# Side-chain recognition between a minibinder and a STAS-domain protein

The target was a putative NTP-binding protein from Chromatiaceae that contains a STAS domain. Its binding site was largely helical, with nonpolar, polar and charged side chains, and the minibinder faced it with helices 1 and 3.

Target sequence: MNPSPLTPCGPGRWCLSGALDFSTVTGLASEAGTLFRDQAALGLAHMEIDLSDLDASNSAGLALLLEWVEMARERGIRLTYRQLPDSLSRIATFSNLQSILPLEEINRVSNDL

Starting binder sequence: SDRERREIAQELAAVQLLLGIMLEYGQEFLRRLAERPPGEDPFALVEESSRAFYRAWEEESRGVPIPERSKRLLREVQEAFVEGFRKAARAAL

Predicted starting complex, target first:
């Protein structure tokens, strides 16, 4: 049994790791759909996905991240991404996609007040 | 299910195709913007490049199965990309 590339790594946080290819991406998208459904059933409205261990892929990886935003929105989940790899960040900036990708903001201190 | 897996694959393939076209046409646009003759309106280049980009998408996506719900995301991505042309043209004035 191959370990899942998407694993819990903190409260409300999942870590995505490994290299993305066509077969991995399809299975991962289905697994994420199940995860989003399960979290919505628990009443959770926010999820973070940490990308620091992702072995960057150009369009395949970015395509997956865009699809996940739509899948999460359909289930009422606000999704955020942490630590977008530089390779994907450059493609997103070049393509003006920063407004579509929900990236974590710096200095977000929600529990201070 | 086989249907869910097929739709996921179709969505991913369509977004990957679109991103590839965006990289190609974005690079060409920026090159032409940098080489623009003095006095030429950079927004004329925006219109030409946008039209070429949308035409390329229509041609390359012919016959590609695209789930209906994916079309909103694909349109949103295309519009954001073309707005990037406008941002670059404004900066060139």
């Amino acid at each position: 049994m191959n370990p899942s590339p998407l694993t819990p790594c903190g409260p409300g946080r999942w870590c995505l790791s490994g290299a993305l290819d066509f077969s991995t991406v399809t299975g991962l998208a289905s697994e994420a759909g199940t995860l989003f459904r399960d979290q919505a059933a628990l009443g959770l409205a926010h999820m973070e996905i940490d990308l620091s261990d992702l072995d960057a892929s150009n369009s395949a990886g970015l395509a997956l991240l865009l699809e996940w935003v739509e899948m999460a929105r359909e289930r009422g989940i606000r999704l955020t991404y942490r630590q977008l790899p530089d390779s994907l960040s450059r493609i997103a900036t070049f393509s003006n996609l920063q407004s579509i990708l929900p990236l974590e903001e710096i200095n977000r201190v929600s529990n201070d007040l | 299910s086989d249907r869910e897996r097929r739709e996921i694959a179709q969505e991913l393939a369509a977004v990957q195709l679109l991103l590839g076209i965006m990289l190609e046409y974005g690079q060409e646009f920026l090159r032409r913007l940098a080489e623009r003759p003095p006095g030429e309106d950079p927004f004329a280049l925006v219109e030409e490049s946008s039209r070429a980009f949308y035409r390329a998408w229509e041609e390359e996506s012919r016959g590609v199965p695209i789930p209906e719900r994916s079309k909103r995301l694909l349109r949103e991505v295309q519009e954001a990309f073309v707005e990037g042309f406008r941002k670059a043209a404004r900066a060139a004035l």

Binding was never measured; all structures and effects described here were computed predictions. Each mutant was compared with the template, the best design up to that point. Mutations always refer to the binder.

## Leu73→Arg

The predicted reading of Leu73→Arg was a large loss in affinity. Leu73, in helix 3, had only grazed target Leu66 and Glu67, yet the mutant could not be placed reliably on the target. Such slight contacts did not explain the loss.

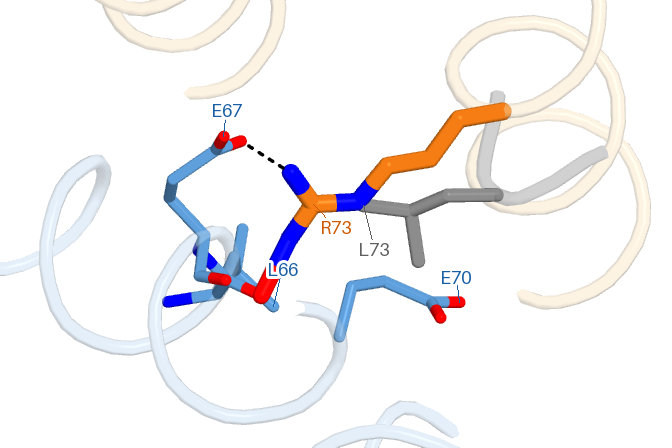
Leu73→Arg, with the old side chain gray, the new one orange, and target Leu66, Glu67 and Glu70 blue. The close-ups each come from a single predicted structure, whose polar contacts are dashed; the text counts only contacts that most of the models share.

## Val77→Trp

With Val77→Trp in place, the binder was expected to bind far worse. Val77, in helix 3, had rested against target Leu97, and tryptophan left no convincing complex. The indole ring was probably too large for the space.

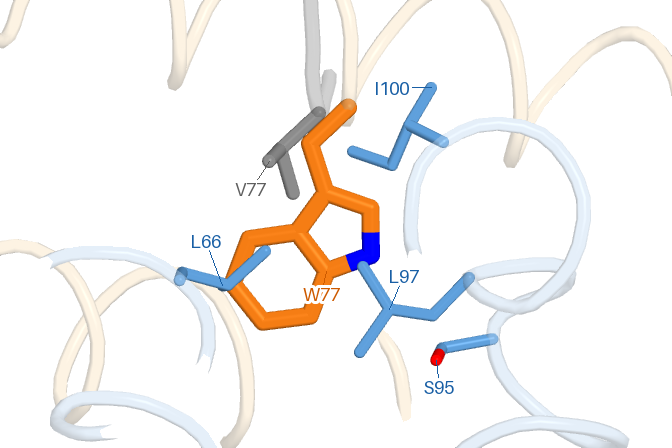
Val77→Trp beside target Leu66, Ser95, Leu97 and Ile100.

## Met22→Asn

Met22→Asn helped predicted binding and entered the template. In helix 1, methionine's packing against target Leu97 gave way to a hydrogen bond with target Ser95, while binder Ile8 lost contact with target Ala29. Pairing the amide with a polar neighbour may have offset the lost packing in this template.

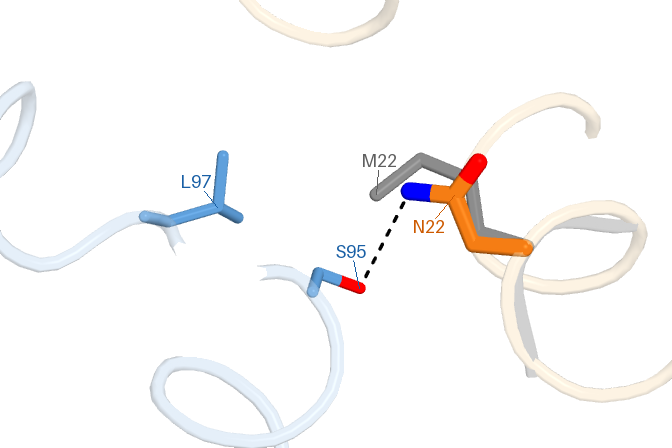
Met22→Asn beside target Ser95 and Leu97.

## Ala80→Thr

Following Ala80→Thr, the modelled complex was far less stable. Ala80, in helix 3, had made a backbone hydrogen bond to target Asn96, and the mutant had no dependable binding mode. So close an approach may have left no room for a branched side chain.

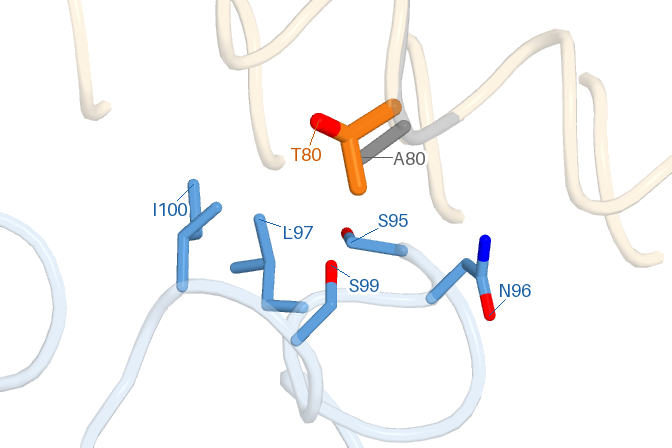
Ala80→Thr beside target Ser95, Asn96, Leu97, Ser99 and Ile100.

## Val15→Leu

For Val15→Leu, the prediction was a gain in affinity, and the mutation was carried forward. Valine, in helix 1, had touched target Ala63; leucine kept that contact and also reached target Leu66. Its extra length apparently filled nonpolar space along the target helix.

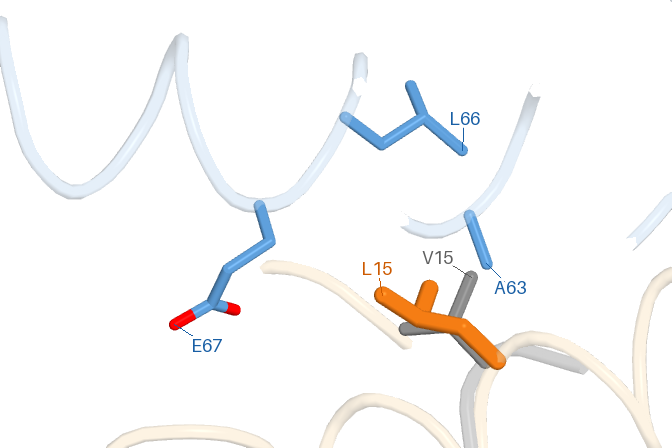
Val15→Leu beside target Ala63, Leu66 and Glu67.

## Leu19→Phe

Carrying Leu19→Phe, the binder was predicted to bind worse, so leucine stayed. The ring retained leucine's contacts with target Ser59, Leu62 and Ala63 and added Leu66 and Leu97. However, binder Leu15 lost target Leu66, and binder Arg69 lost its salt bridge to target Glu74. The larger residue seemed to gain packing at the expense of the wider interface.

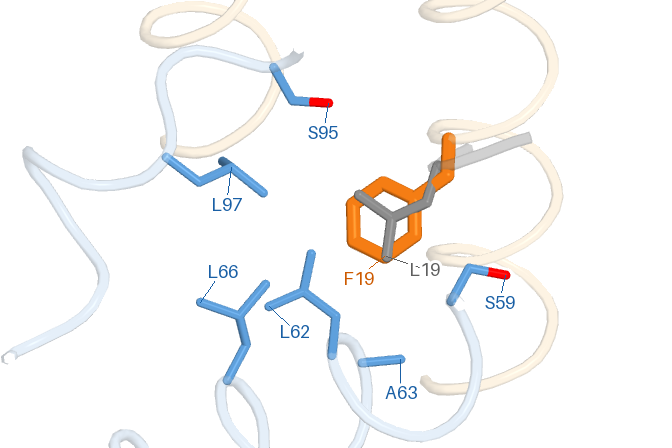
Leu19→Phe among target Ser59, Leu62, Ala63, Leu66, Ser95 and Leu97.

## Leu12→Val

Leu12→Val hurt computed binding and was not retained. Leucine, in helix 1, had spanned target Val25, Ala63 and Glu67, whereas valine reached only Val25. Binder Gln16 gained target Ser59, but binder Leu15 lost target Leu66. Valine was probably too short to bridge the target helices.

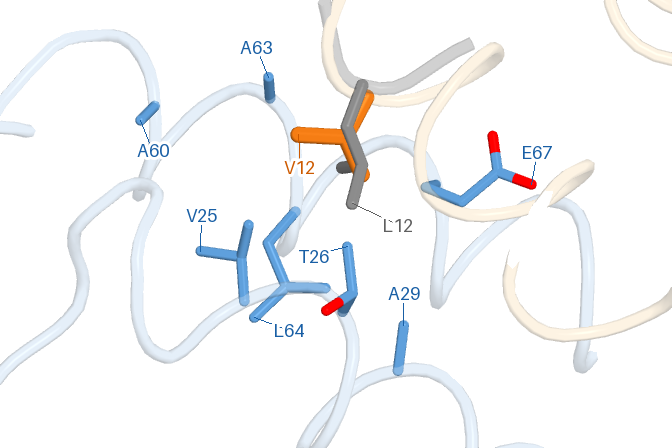
Leu12→Val near target Val25, Thr26, Ala63 and Glu67.

## Glu11→Thr

After Glu11→Thr, the complex was predicted to be more stable, and this mutant became the template. Glutamate, in helix 1, had lain against target Glu67, bringing negative charges together. Threonine preserved the contact with a compact, neutral side chain, presumably relieving the repulsion.

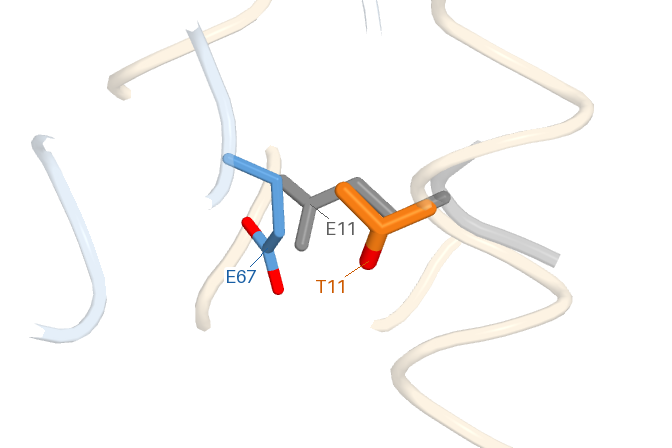
Glu11→Thr beside target Glu67.

## Glu4→Asp

The computed verdict on Glu4→Asp was no real difference in affinity, and the template kept glutamate. Glu4 had formed a salt bridge with target Arg75, while the shorter aspartate found no lasting partner. This bridge near the binder's N-terminus apparently contributed little.

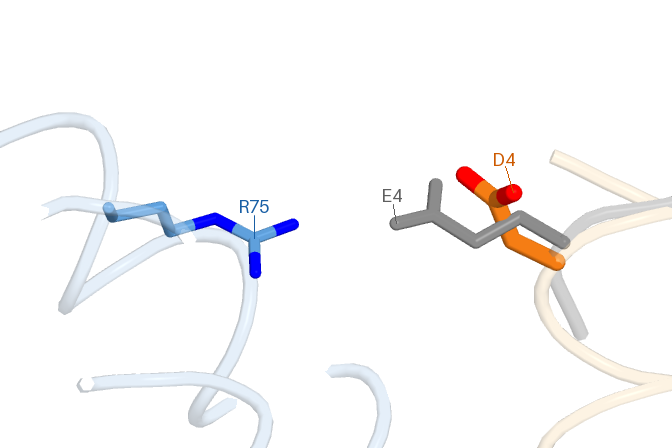
Glu4→Asp near target Arg75.

## Leu23→Phe

With Leu23→Phe, the binder was expected to bind about as well, and the template stood. Either residue met target Phe94 from helix 1, although in the mutant binder Leu19 lost target Ala63. Pairing aromatic rings offered no evident advantage.

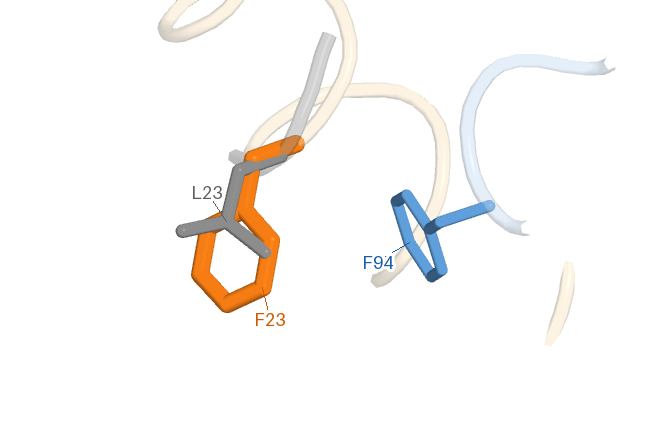
Leu23→Phe beside target Phe94.

## Leu15→Glu

Leu15→Glu severely weakened predicted binding. Glutamate still touched target Ala63 but lost Leu66 and brought its charge close to target Glu67. Binder Glu4 also lost its bridge to target Arg75, and binder Lys87 its packing against target Asn96. New contacts from binder Leu73 and Ala80 to target Leu66 and Ile100, respectively, did not compensate. Repulsion and poorer nonpolar packing probably acted together.

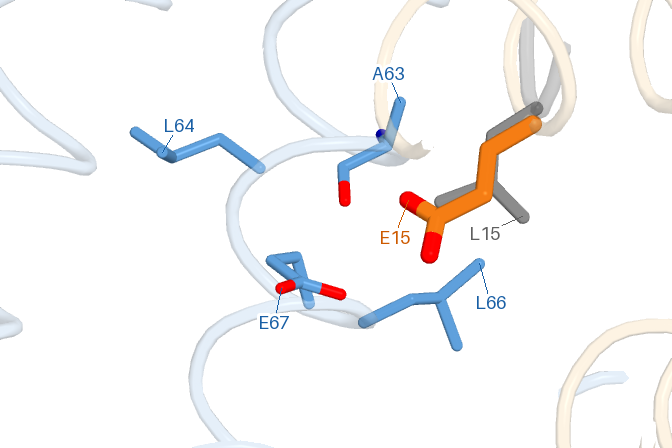
Leu15→Glu beside target Ala63, Leu64, Leu66 and Glu67.

## Asn22→Met

Following the reversion Asn22→Met, the modelled complex was about equally stable, so asparagine remained. Packing against target Leu97 replaced the hydrogen bond to target Ser95, and binder Gln16 lost target Phe22. Meanwhile, binder Leu73 reached target Glu70, binder Val77 reached target Leu66, and binder Glu76 formed a salt bridge with target Arg73. Asparagine's earlier advantage thus seemed to depend on context, as binder positions 11 and 15 had since changed.

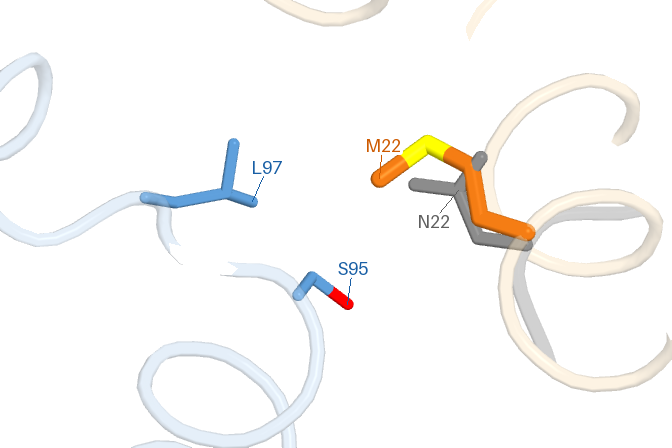
Asn22→Met beside target Ser95 and Leu97.

## Gln16→Leu

The prediction for Gln16→Leu was essentially unchanged affinity, and glutamine was kept. Leucine, in helix 1, held glutamine's contacts with target Phe22 and Ala60 and added Ser59 and Ala63. Binder Ala13 gained target Phe22, binder Leu73 gained target Glu70, and binder Glu76 paired with target Arg73. The contacts did not explain why the broader interface brought no benefit.

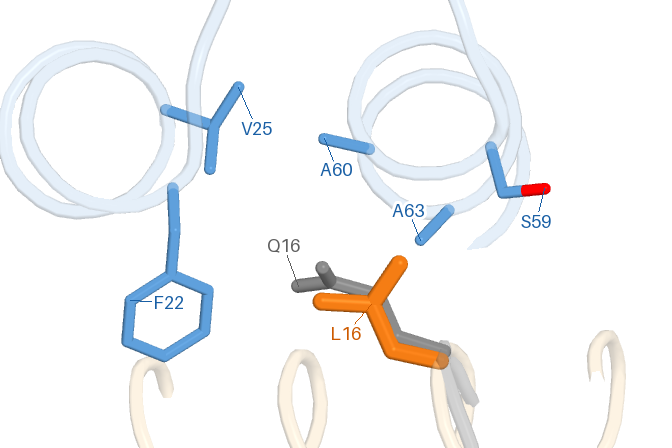
Gln16→Leu among target Phe22, Val25, Ser59, Ala60 and Ala63.

## Leu23→Met

With Leu23→Met in place, modelled binding was about the same, and the template was unaltered. Methionine lay against target Phe94, as leucine and phenylalanine had, suggesting that this contact accepted varied nonpolar shapes.

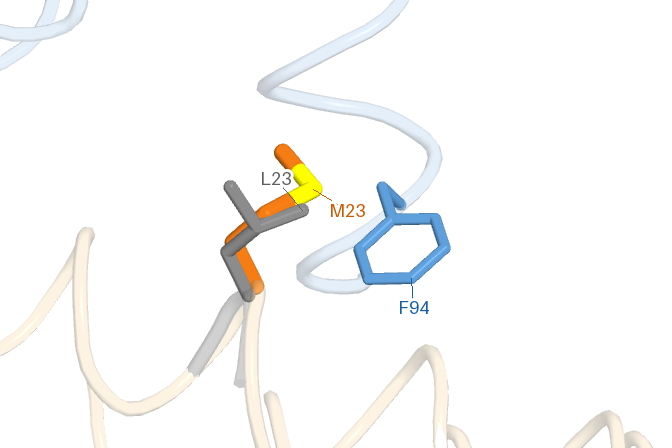
Leu23→Met beside target Phe94.

## Thr11→Tyr

Thr11→Tyr greatly hurt computed binding. Tyrosine kept the contact with target Glu67, packed against target Ala63 and hydrogen-bonded to that alanine's backbone. Binder Leu73 gained target Leu66, but binder Leu12 lost target Glu67, binder Leu15 lost target Leu66, and the bridge from binder Glu4 to target Arg75 disappeared. Although neutral, the bulky ring probably displaced its neighbours.

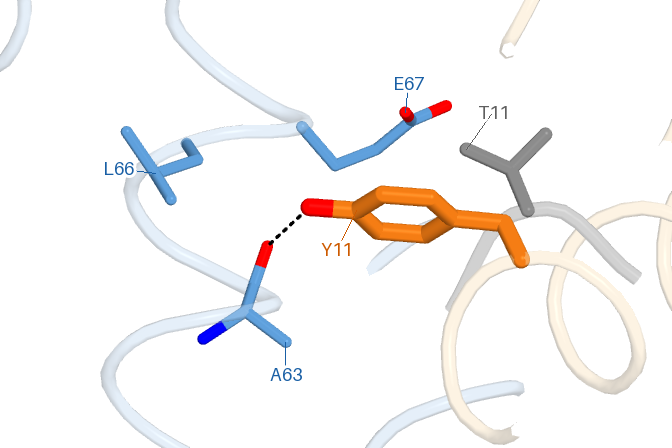
Thr11→Tyr beside target Ala63, Leu66 and Glu67.

## Leu12→Lys

After Leu12→Lys, the complex was predicted to be far less stable. Leucine had nestled among target Val25, Thr26, Ala63 and Glu67, and with lysine no trustworthy arrangement emerged. Burying a charge in this largely nonpolar patch likely cost more than the nearby glutamate could repay.

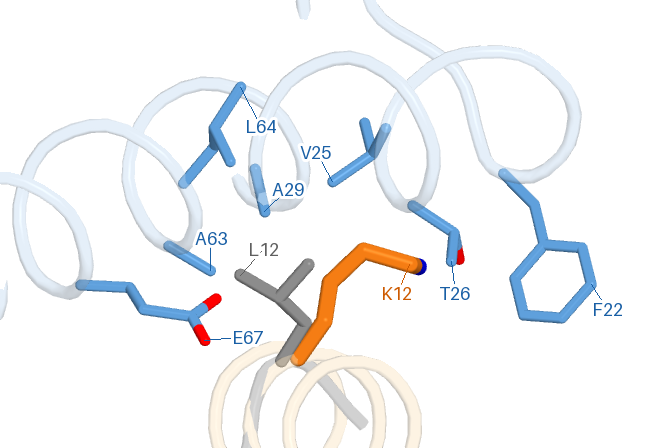
Leu12→Lys near target Val25, Thr26, Ala63 and Glu67.

## The final template: Glu11→Thr/Val15→Leu/Met22→Asn

The best design in the series carried Glu11→Thr/Val15→Leu/Met22→Asn. It ranked far above the start in the predictions, and its interface was modelled with confidence.

Final binder sequence: SDRERREIAQTLAALQLLLGINLEYGQEFLRRLAERPPGEDPFALVEESSRAFYRAWEEESRGVPIPERSKRLLREVQEAFVEGFRKAARAAL

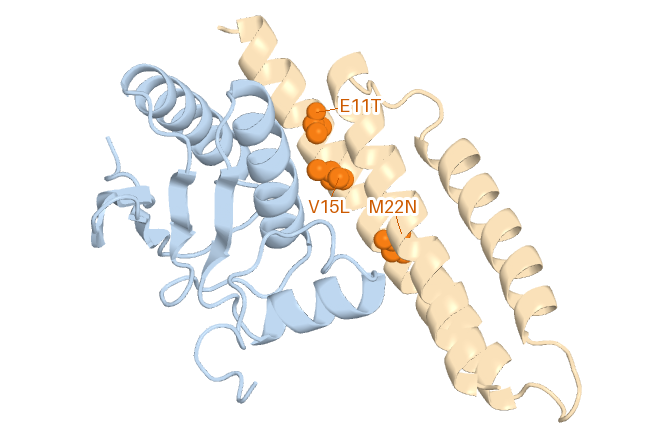
The final complex, with the target pale blue, the binder pale orange, and side chains that differ from the start as orange spheres.

## What the target asked of a binder

Along binder helix 1, the predictions favored leucines at positions 12, 15 and 19, clustered around target Ala63 and extending to Val25, Leu66 and Leu62, respectively. They preferred a small, neutral residue at position 11, opposite target Glu67. Other binder positions were more permissive: 16 accepted glutamine or leucine, 22 ultimately accepted asparagine or methionine, and 23 accepted each nonpolar residue tried against target Phe94.

On helix 3, the predictions favored keeping Leu73, together with the compact Val77 and Ala80 against the target's Asn96–Leu97 loop. Across the binder, they disfavored lysine at 12, arginine at 73, acidic residues at 11 or 15, shorter side chains at 12 or 15, and added bulk at 11, 19, 77 or 80. Extra contacts were no guarantee of better predicted binding, particularly when they came at the cost of existing ones.